Mutational study of a nanobody against a Burkholderiales hydrolase domain

Target, a phospholipase/carboxylesterase/thioesterase domain-containing protein from Burkholderiales: MIRFLAQLQSAYDIDPQKTVISGFSQGGILSASVALSAPECVAGFGVLSGRILPELEPHLAGTERLAKLRGFIGHGECDSKLPVTWAQRSDRLLDELGVAHLTRLYPIDHEISAAMQADFLQWLQGVTKAH

Starting nanobody: QVQLQESGGGLVQAGGSLRLSCKASGITFSNSVTTWYRQAPGKERELVALILISGATYTVDSVKGRFTISRDNVQNTVYLEMNNLKPEDTAVYYCNAWSRRTVLFYWGQGTQVTVSS

Backbone model:
């Protein structure tokens, strides 16, 4: 299920320095695609049980434009729809791109746990304060 | 006020083609990340294709090679060209845009595509 309401919830302020875009599953895919291609418009992004599309890597913003962007990756270790290897690949890609981020794995399937939500909200608070 | 309006849906026989259009007012697609979604009866809405501000595109595996997303910045319109349609492509198709200027997501009302066997 795509949670576009979660994406809207994450964009709380029109100030780009205090705006975070996030989503679950395919919404996470979209959130990463937006943030990594237009990093000046958001302070951070969250990928909750999603992935970063390899097909788009040559078209992402260059490292200098990504320098202030912050990322959060939350993923289920037992995710039967999007294997956890996608989170591990996303983590490595963000390292290569120089994007500061937090990656957290949880003992769950394709879902958002209370622990993931709490970690994401704590991370979000840190991102909005820093800007 | 921002509006997205889909058109071009309808009834088509399997193997046929349709071209969906999404026309915007109040935002420009040249400054947007635009996505086509679809929702079949009793199923969750799923991403079909997206196009970045740069013009780079992605389509999901289930429609790869059959569907193409494109954008006309002069007409301020995004398209979904659907070829070799199958009954399982039957759904309401939705246009979604994230505007770089407003930092908001916008949805169209959807257009029905029905593929008969």
């Amino acid at each position: 299920m795509i949670r576009f309401l979660a994406q809207l919830q994450s964009a709380y302020d029109i100030d780009p320095q205090k705006t975070v875009i996030s989503g679950f599953s395919q919404g996470g895919i979209l959130s990463a695609s937006v943030a990594l291609s237009a990093p000046e418009c958001v302070a951070g992004f969250g990928v909750l049980s999603g992935r970063i599309l390899p097909e788009l890597e040559p078209h992402l913003a260059g490292t200098e434009r990504l320098a202030k962007l912050r990322g959060f990756i939350g993923h289920g270790e037992c995710d039967s729809k999007l294997p956890v290897t996608w989170a591990q690949r996303s983590d490595r890609l963000l390292d290569e791109l120089g994007v500061a981020h937090l990656t957290r794995l949880y003992p769950i399937d394709h879902e958002i746990s209370a622990a993931m939500q709490a970690d994401f909200l704590q991370w979000l608070q840190g991102v909005t304060k820093a800007h | 006020q921002v509006q997205l309006q889909e058109s071009g849906g309808g009834l088509v026989q399997a193997g046929g083609s349709l071209r969906l259009s999404c026309k915007a007012s109040g935002i420009t697609f040249s400054n947007s990340v635009t996505t086509w979604y679809r929702q079949a009866p009793g199923k969750e809405r799923e991403l079909v294709a997206l196009i970045l501000i740069s013009g780079a595109t992605y389509t999901v595996d289930s429609v790869k090679g059959r569907f193409t997303i494109s954008r006309d910045n002069v007409q301020n319109t995004v398209y979904l060209e659907m070829n070799n349609l199958k009954p399982e492509d039957t759904a309401v198709y939705y246009c979604n845009a994230w505007s770089r200027r407003t930092v908001l997501f916008y949805w169209g009302q959807g257009t029905q595509v029905t593929v008969s066997s």

The site comprises a helical stretch of the target from Gln26 to Cys41, the strand residue Ile21, a segment from Arg51 to His59, and outlying residues including Pro16 and Arg65. Both chains are numbered sequentially, without an antibody scheme. All structures and binding changes are computational predictions, not observations. Each round mutates the parent sequence, the best design up to that point.

Round 1. If V33F/L52M/R100K is introduced, predicted binding is impaired. In the parent, binder Val33 rests on target Val34, binder Leu52 on target Ser33, Ser37 and Leu56, and binder Arg100 on target Cys41. The variant cannot be placed reliably, so the responsible mutation is unknown.

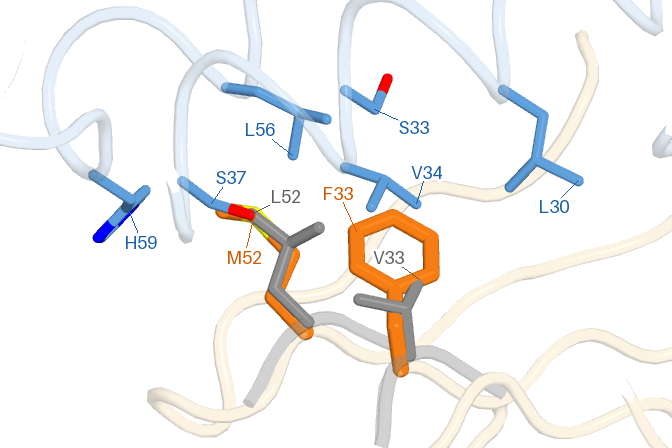
L52M and V33F near target Ser33, Val34, Ser37 and Leu56, with old side chains gray, new ones orange and target residues blue. Each close-up shows one of several predicted models, with close polar atoms joined by dashes; only those that persist from model to model count as bonds in the text.

Round 2. After Y58F/F105I, the binder shows parity with the parent sequence in predicted affinity. Phe58 in CDR2 gives up tyrosine's hydrogen bond to target Arg51 but still lies against target Leu53 and Glu55. In CDR3, Ile105 only grazes target Ile21 and Leu30, where phenylalanine packed. Neither lost interaction appears essential, and the parent stands.

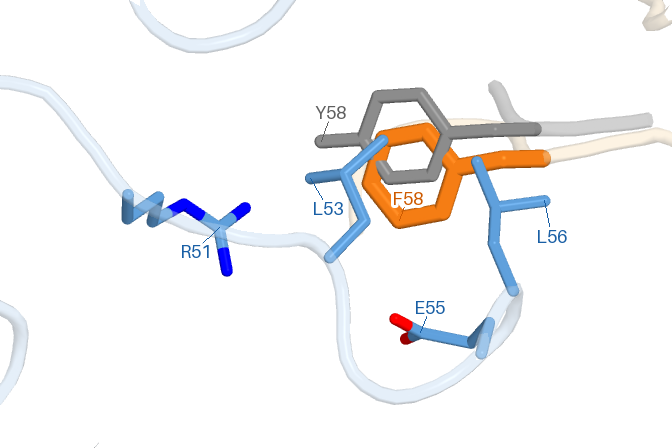
Y58F beside target Arg51, Leu53, Glu55 and Leu56.

Round 3. If we introduce L50Q/L52H, we see much looser predicted binding. Both CDR2 leucines lie near target Ser33 and Leu56, and the variant has no dependable pose. Polar replacements may be poorly suited to this partly hydrophobic surface.

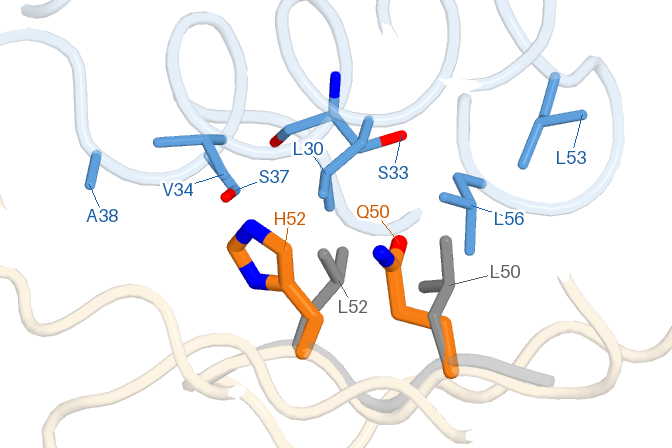
L52H and L50Q, laid onto the earlier pose, near target Ser33, Leu53 and Leu56.

Round 4. Y58E gives a large predicted regression from the parent sequence. The ring that met target Arg51, Leu53 and Glu55 is gone, and no convincing complex forms. A carboxylate probably covers the leucine poorly and repels the target's glutamate.

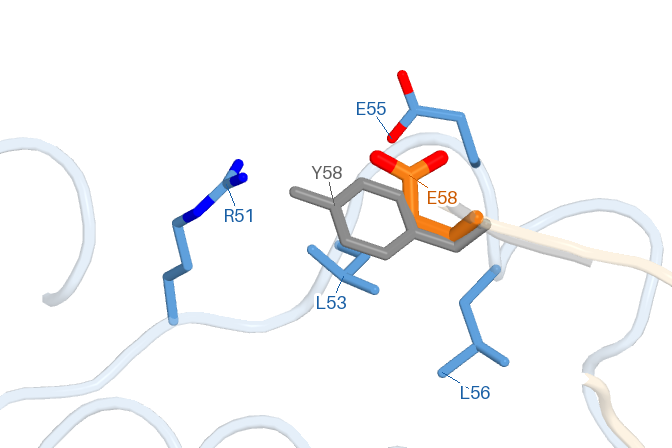
Y58E with target Arg51, Leu53 and Glu55.

Round 5. If L52I is introduced, predicted binding improves, and the mutation is carried forward. Ile52 keeps target Leu56 but releases Ser33 and Ser37. Binder Leu50 now packs against target Leu53 and Leu56, and binder Arg100 against target Ala38. The branched isomer seemingly lets its neighbours settle closer.

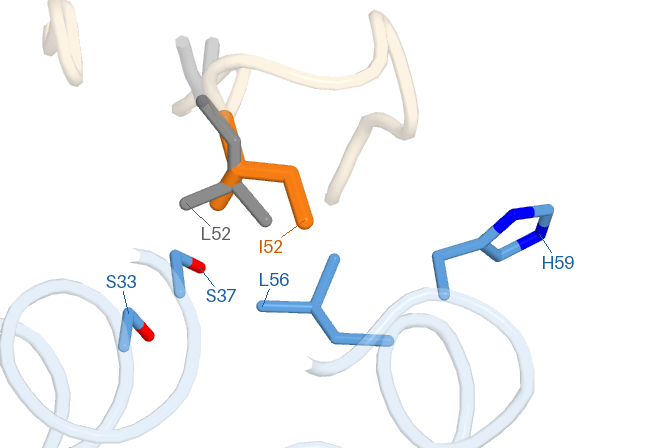
L52I near target Ser33, Ser37 and Leu56.

Round 6. After L50F/S54R/Y58M, the binder shows a large loss in predicted affinity. Phe50 trades target Leu56 for Ser33, Met58 trades the tyrosine's contacts for target Leu56, and Arg54 approaches the like-charged target Arg65. The pose shifts, breaking a salt bridge from binder Lys64 to target Glu55. Repulsion and altered packing could both contribute.

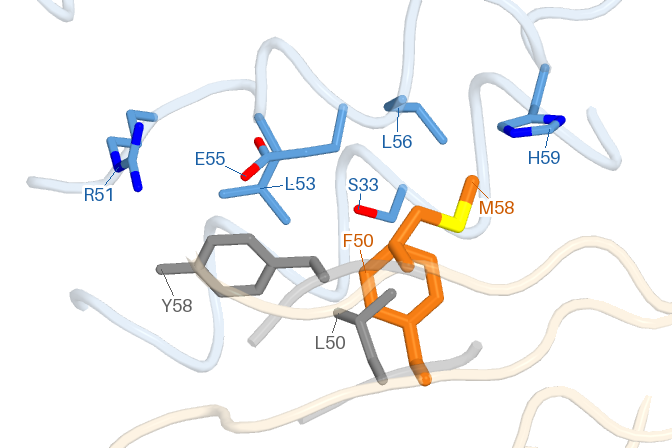
L50F and Y58M among target Ser33, Leu53, Glu55 and Leu56.

Round 7. If we introduce W98V/F105Y, the model predicts far looser binding, with no trustworthy pose. Binder Trp98 had covered target Val34, Ala38 and Cys41. Valine may be too small for that patch, while Tyr105 would bring a hydroxyl toward the nonpolar target Ile21 and Leu30.

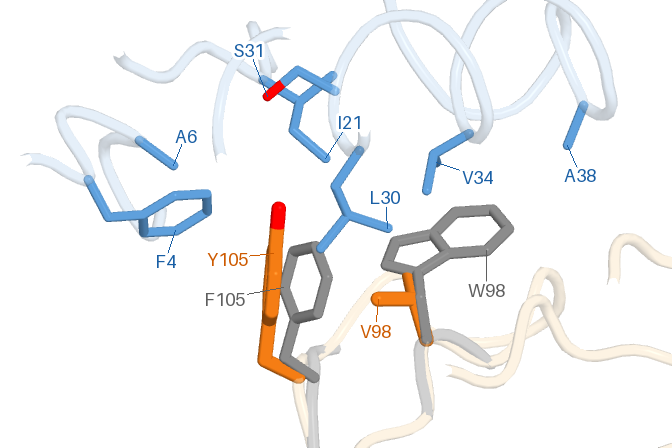
F105Y and W98V, laid onto the earlier pose, near target Ile21, Leu30, Val34 and Ala38.

Round 8. T57P/Y58M/F105Y marks a steep predicted regression, again without a reliable complex. Proline constrains the CDR2 backbone at a position that scarcely touched the target, and methionine removes the ring at 58. Met58 and Tyr105 have each appeared in an earlier loss, but neither is tested alone.

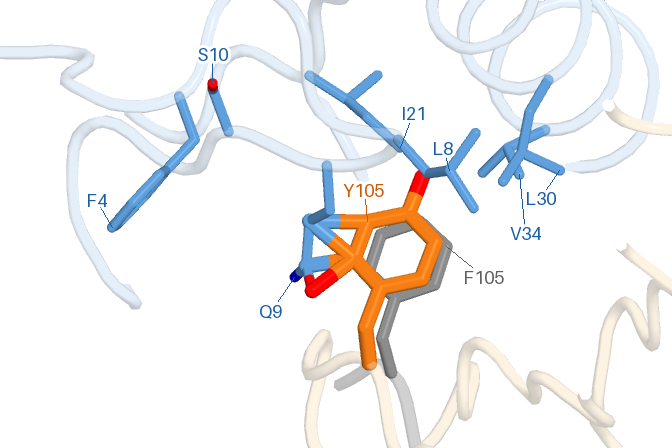
F105Y near target Phe4, Ile21, Leu30 and Val34.

Round 9. With S54E/V103L introduced, the predicted verdict is improvement, and both mutations join the parent sequence. Binder Ser54 only brushed target His59, whereas Glu54 forms a salt bridge with target Arg65. Leu103 keeps target Cys41 but leaves Ile14, and binder Ile52 gains target Ser37 and His59. Charge pairing is an attractive explanation, consistent with round 6, though not isolated.

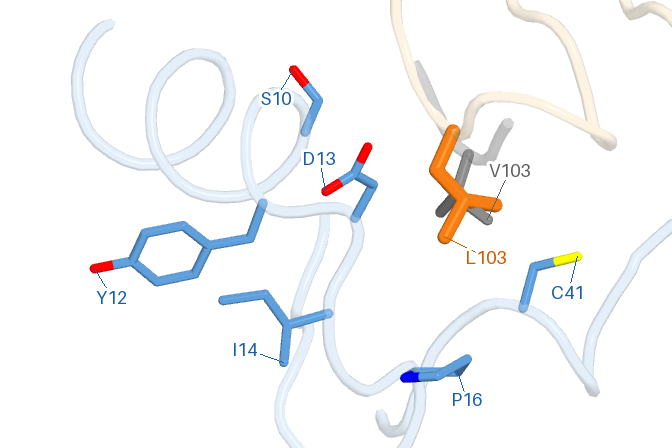
V103L near target Ile14, Pro16 and Cys41.

Round 10. After N31D, predicted affinity matches that of the parent sequence, which is retained. Neither side chain at this CDR1 position makes a lasting contact, so the added charge apparently has nothing to act on.

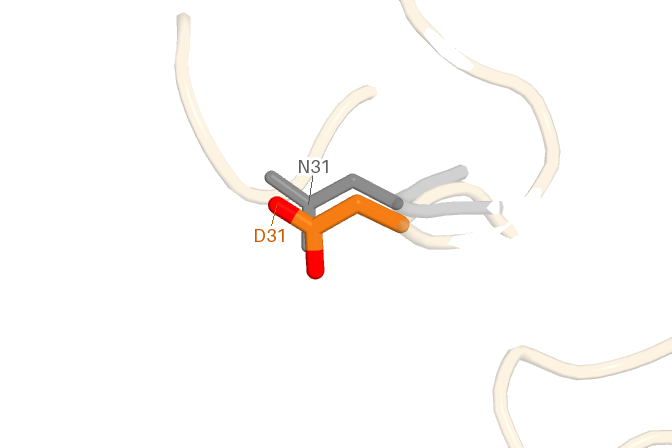
N31D, with no target residue close enough to draw.

Round 11. If we introduce N96P/L104Y, we see looser predicted binding. Pro96 loses asparagine's faint contact with target Leu30, and Tyr104 merely skims target Ser10. Binder Phe105 leaves target Ile21 for Val34, and binder Leu103 gains target Thr19. Proline may distort the base of CDR3.

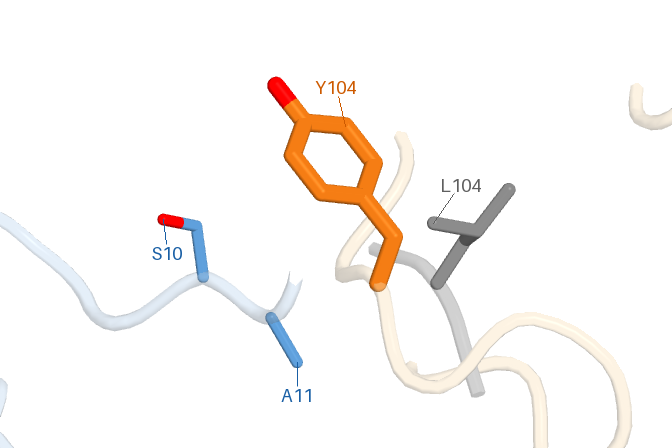
L104Y beside target Ser10 and Ala11.

Round 12. Y58N/L104V falls far below the parent sequence in predicted binding. Asn58 keeps target Leu53 and hydrogen-bonds to Glu55 instead of Arg51, while position 104 stays marginal. The pose moves, and binder Ile52 loses target His59. The new hydrogen bond seems a poor substitute for the ring's nonpolar surface.

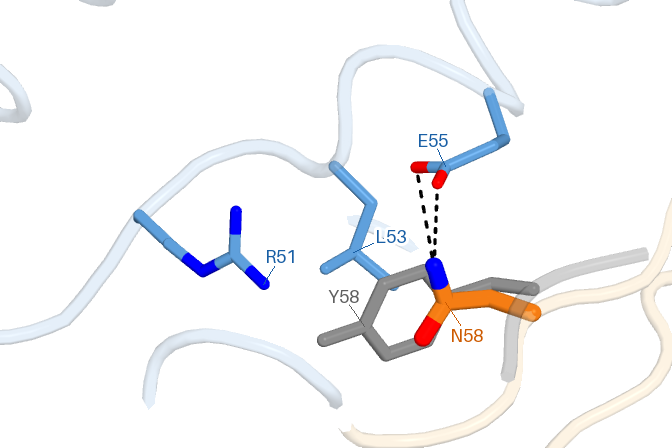
Y58N with target Arg51, Leu53 and Glu55.

Round 13. If T57D/Y58V/N96V is introduced, the model predicts an improvement, and all three mutations are kept. Val58 packs against target Glu55 and Leu56, Asp57 makes no stable contact, and Val96 still only grazes target Leu30. The binder repositions, and its framework Tyr37 hydrogen-bonds to the backbone of target Gln26. The gain may come from this new seating, although binder Leu47 and Leu50 lose packing and binder Asp61 nears the like-charged target Glu55.

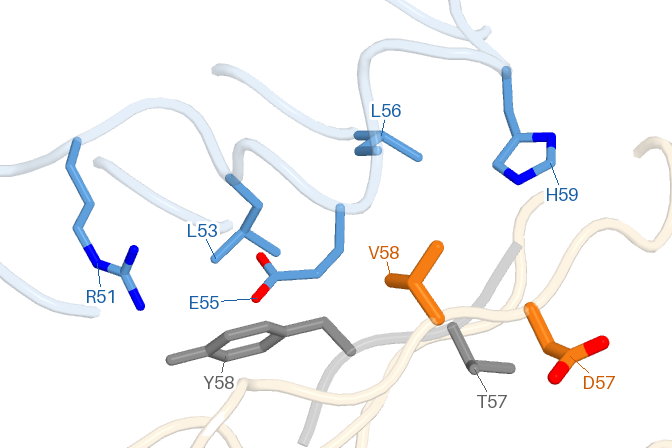
Y58V and T57D near target Leu53, Glu55 and Leu56.

Round 14. After I52T/V58L/L103K, the binder suffers a large loss in predicted affinity. Thr52 still meets target Ser37, Leu58 still meets target Glu55 and Leu56, and Lys103 packs on target Cys41. These contacts do not explain the decline, though two hydrophobic side chains have become polar or charged.

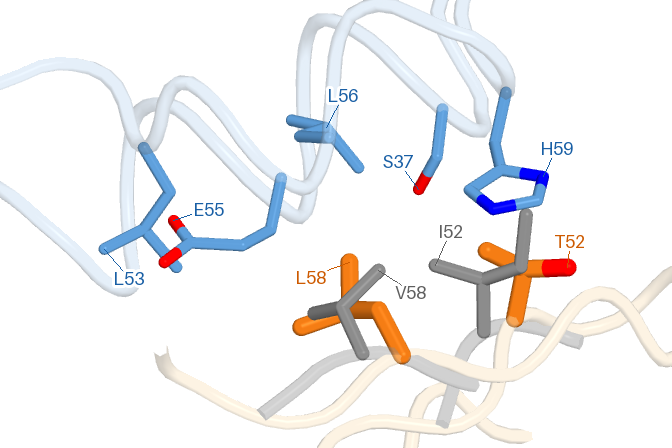
V58L and I52T near target Ser37, Glu55 and Leu56.

Round 15. If we introduce V58S, predicted binding becomes much looser. Ser58 hydrogen-bonds to target Glu55 and exchanges target Leu56 for Leu53. Binder Lys64 regains its salt bridge to target Glu55, but the bond from binder Tyr37 to target Gln26 disappears. This single mutation suggests that nonpolar packing at 58 is worth more than polar bonding.

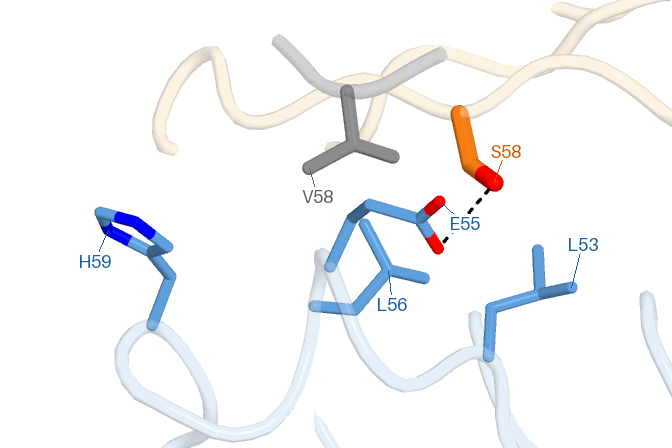
V58S beside target Leu53, Glu55 and Leu56.

Round 16. R100W/L103G is a large predicted regression from the parent sequence. Trp100 touches target Cys41 as arginine did, while Gly103 loses leucine's light contacts with target Thr19 and Cys41. A new salt bridge from binder Glu44 to target Lys81 does not compensate. Glycine may leave CDR3 too flexible.

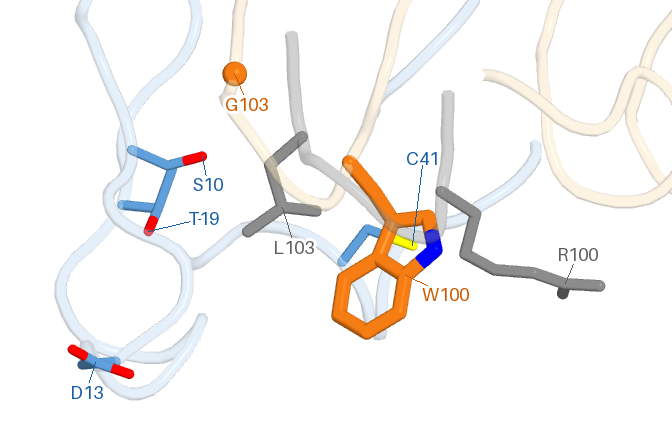
L103G and R100W near target Ser10, Thr19 and Cys41.

Round 17. If W98F/F105I is introduced, predicted binding improves, and the pair is carried forward. Phe98 keeps target Val34 and Cys41 and also reaches Ile21, from which Ile105 largely withdraws. Binder Glu46 gains target Gln26, and binder Leu103 firms up against target Cys41. F105I was part of a neutral pair in round 2, so the gain may reflect Phe98 using space that Ile105 vacates.

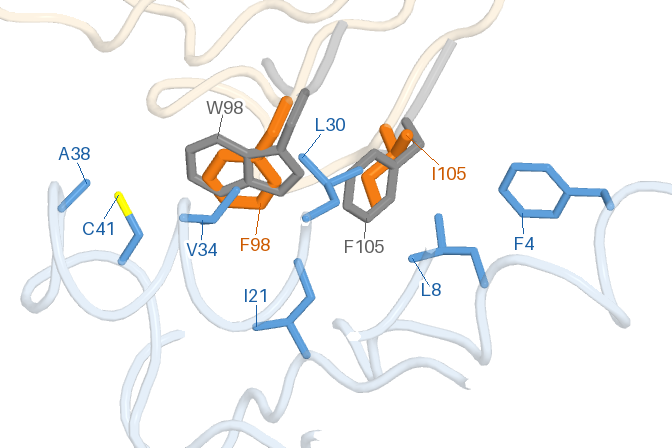
W98F and F105I among target Ile21, Leu30, Val34 and Cys41.

Round 18. After V58F/T59H/I105F, the binder shows a large drop in predicted affinity. Phe58 adds target His59, the binder's own His59 remains peripheral, and Phe105 packs against target Gln7, Leu30 and Val34. However, binder Phe98 loses target Ile21, and binder Tyr37 and Glu46 lose their packing on target Gln26. Rings tolerated earlier may crowd the present arrangement.

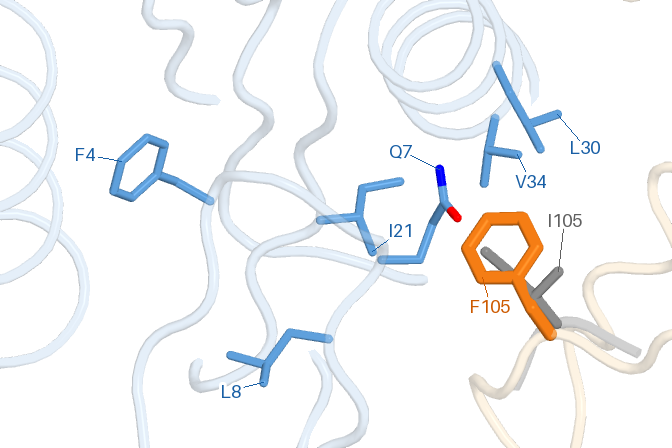
I105F near target Gln7, Ile21, Leu30 and Val34.

The best design is that of round 17, carrying L52I/S54E/T57D/Y58V/N96V/W98F/V103L/F105I. It is predicted to bind far better than the starting nanobody, through a confidently modelled interface.

Final sequence: QVQLQESGGGLVQAGGSLRLSCKASGITFSNSVTTWYRQAPGKERELVALIIIEGADVTVDSVKGRFTISRDNVQNTVYLEMNNLKPEDTAVYYCVAFSRRTLLIYWGQGTQVTVSS

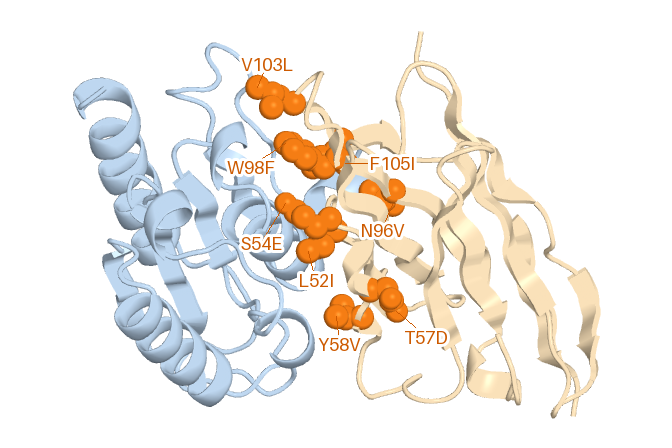
The final complex, with the target pale blue, the binder pale orange and side chains that differ from the start as orange spheres.

Against this target, the predictions favor an aromatic residue at binder position 98 covering target Ile21, Val34 and Cys41, best as phenylalanine with isoleucine at 105. Binder Arg100 and Leu103 also meet target Cys41, and binder Val33 meets target Val34. In CDR2 they favor isoleucine at 52 near target Ser37, alanine at 56 against target His59, glutamate at 54 opposite target Arg65, and valine at 58 against target Glu55 and Leu56. Framework Tyr37, Glu46 and Leu47 hold target Gln26. The predictions most clearly disfavor glutamate or serine at 58. On the weaker evidence of combined mutations, they also disfavor polar residues at 50 and 52, arginine at 54, proline at 57 or 96, valine at 98, glycine or lysine at 103, and tyrosine at 105.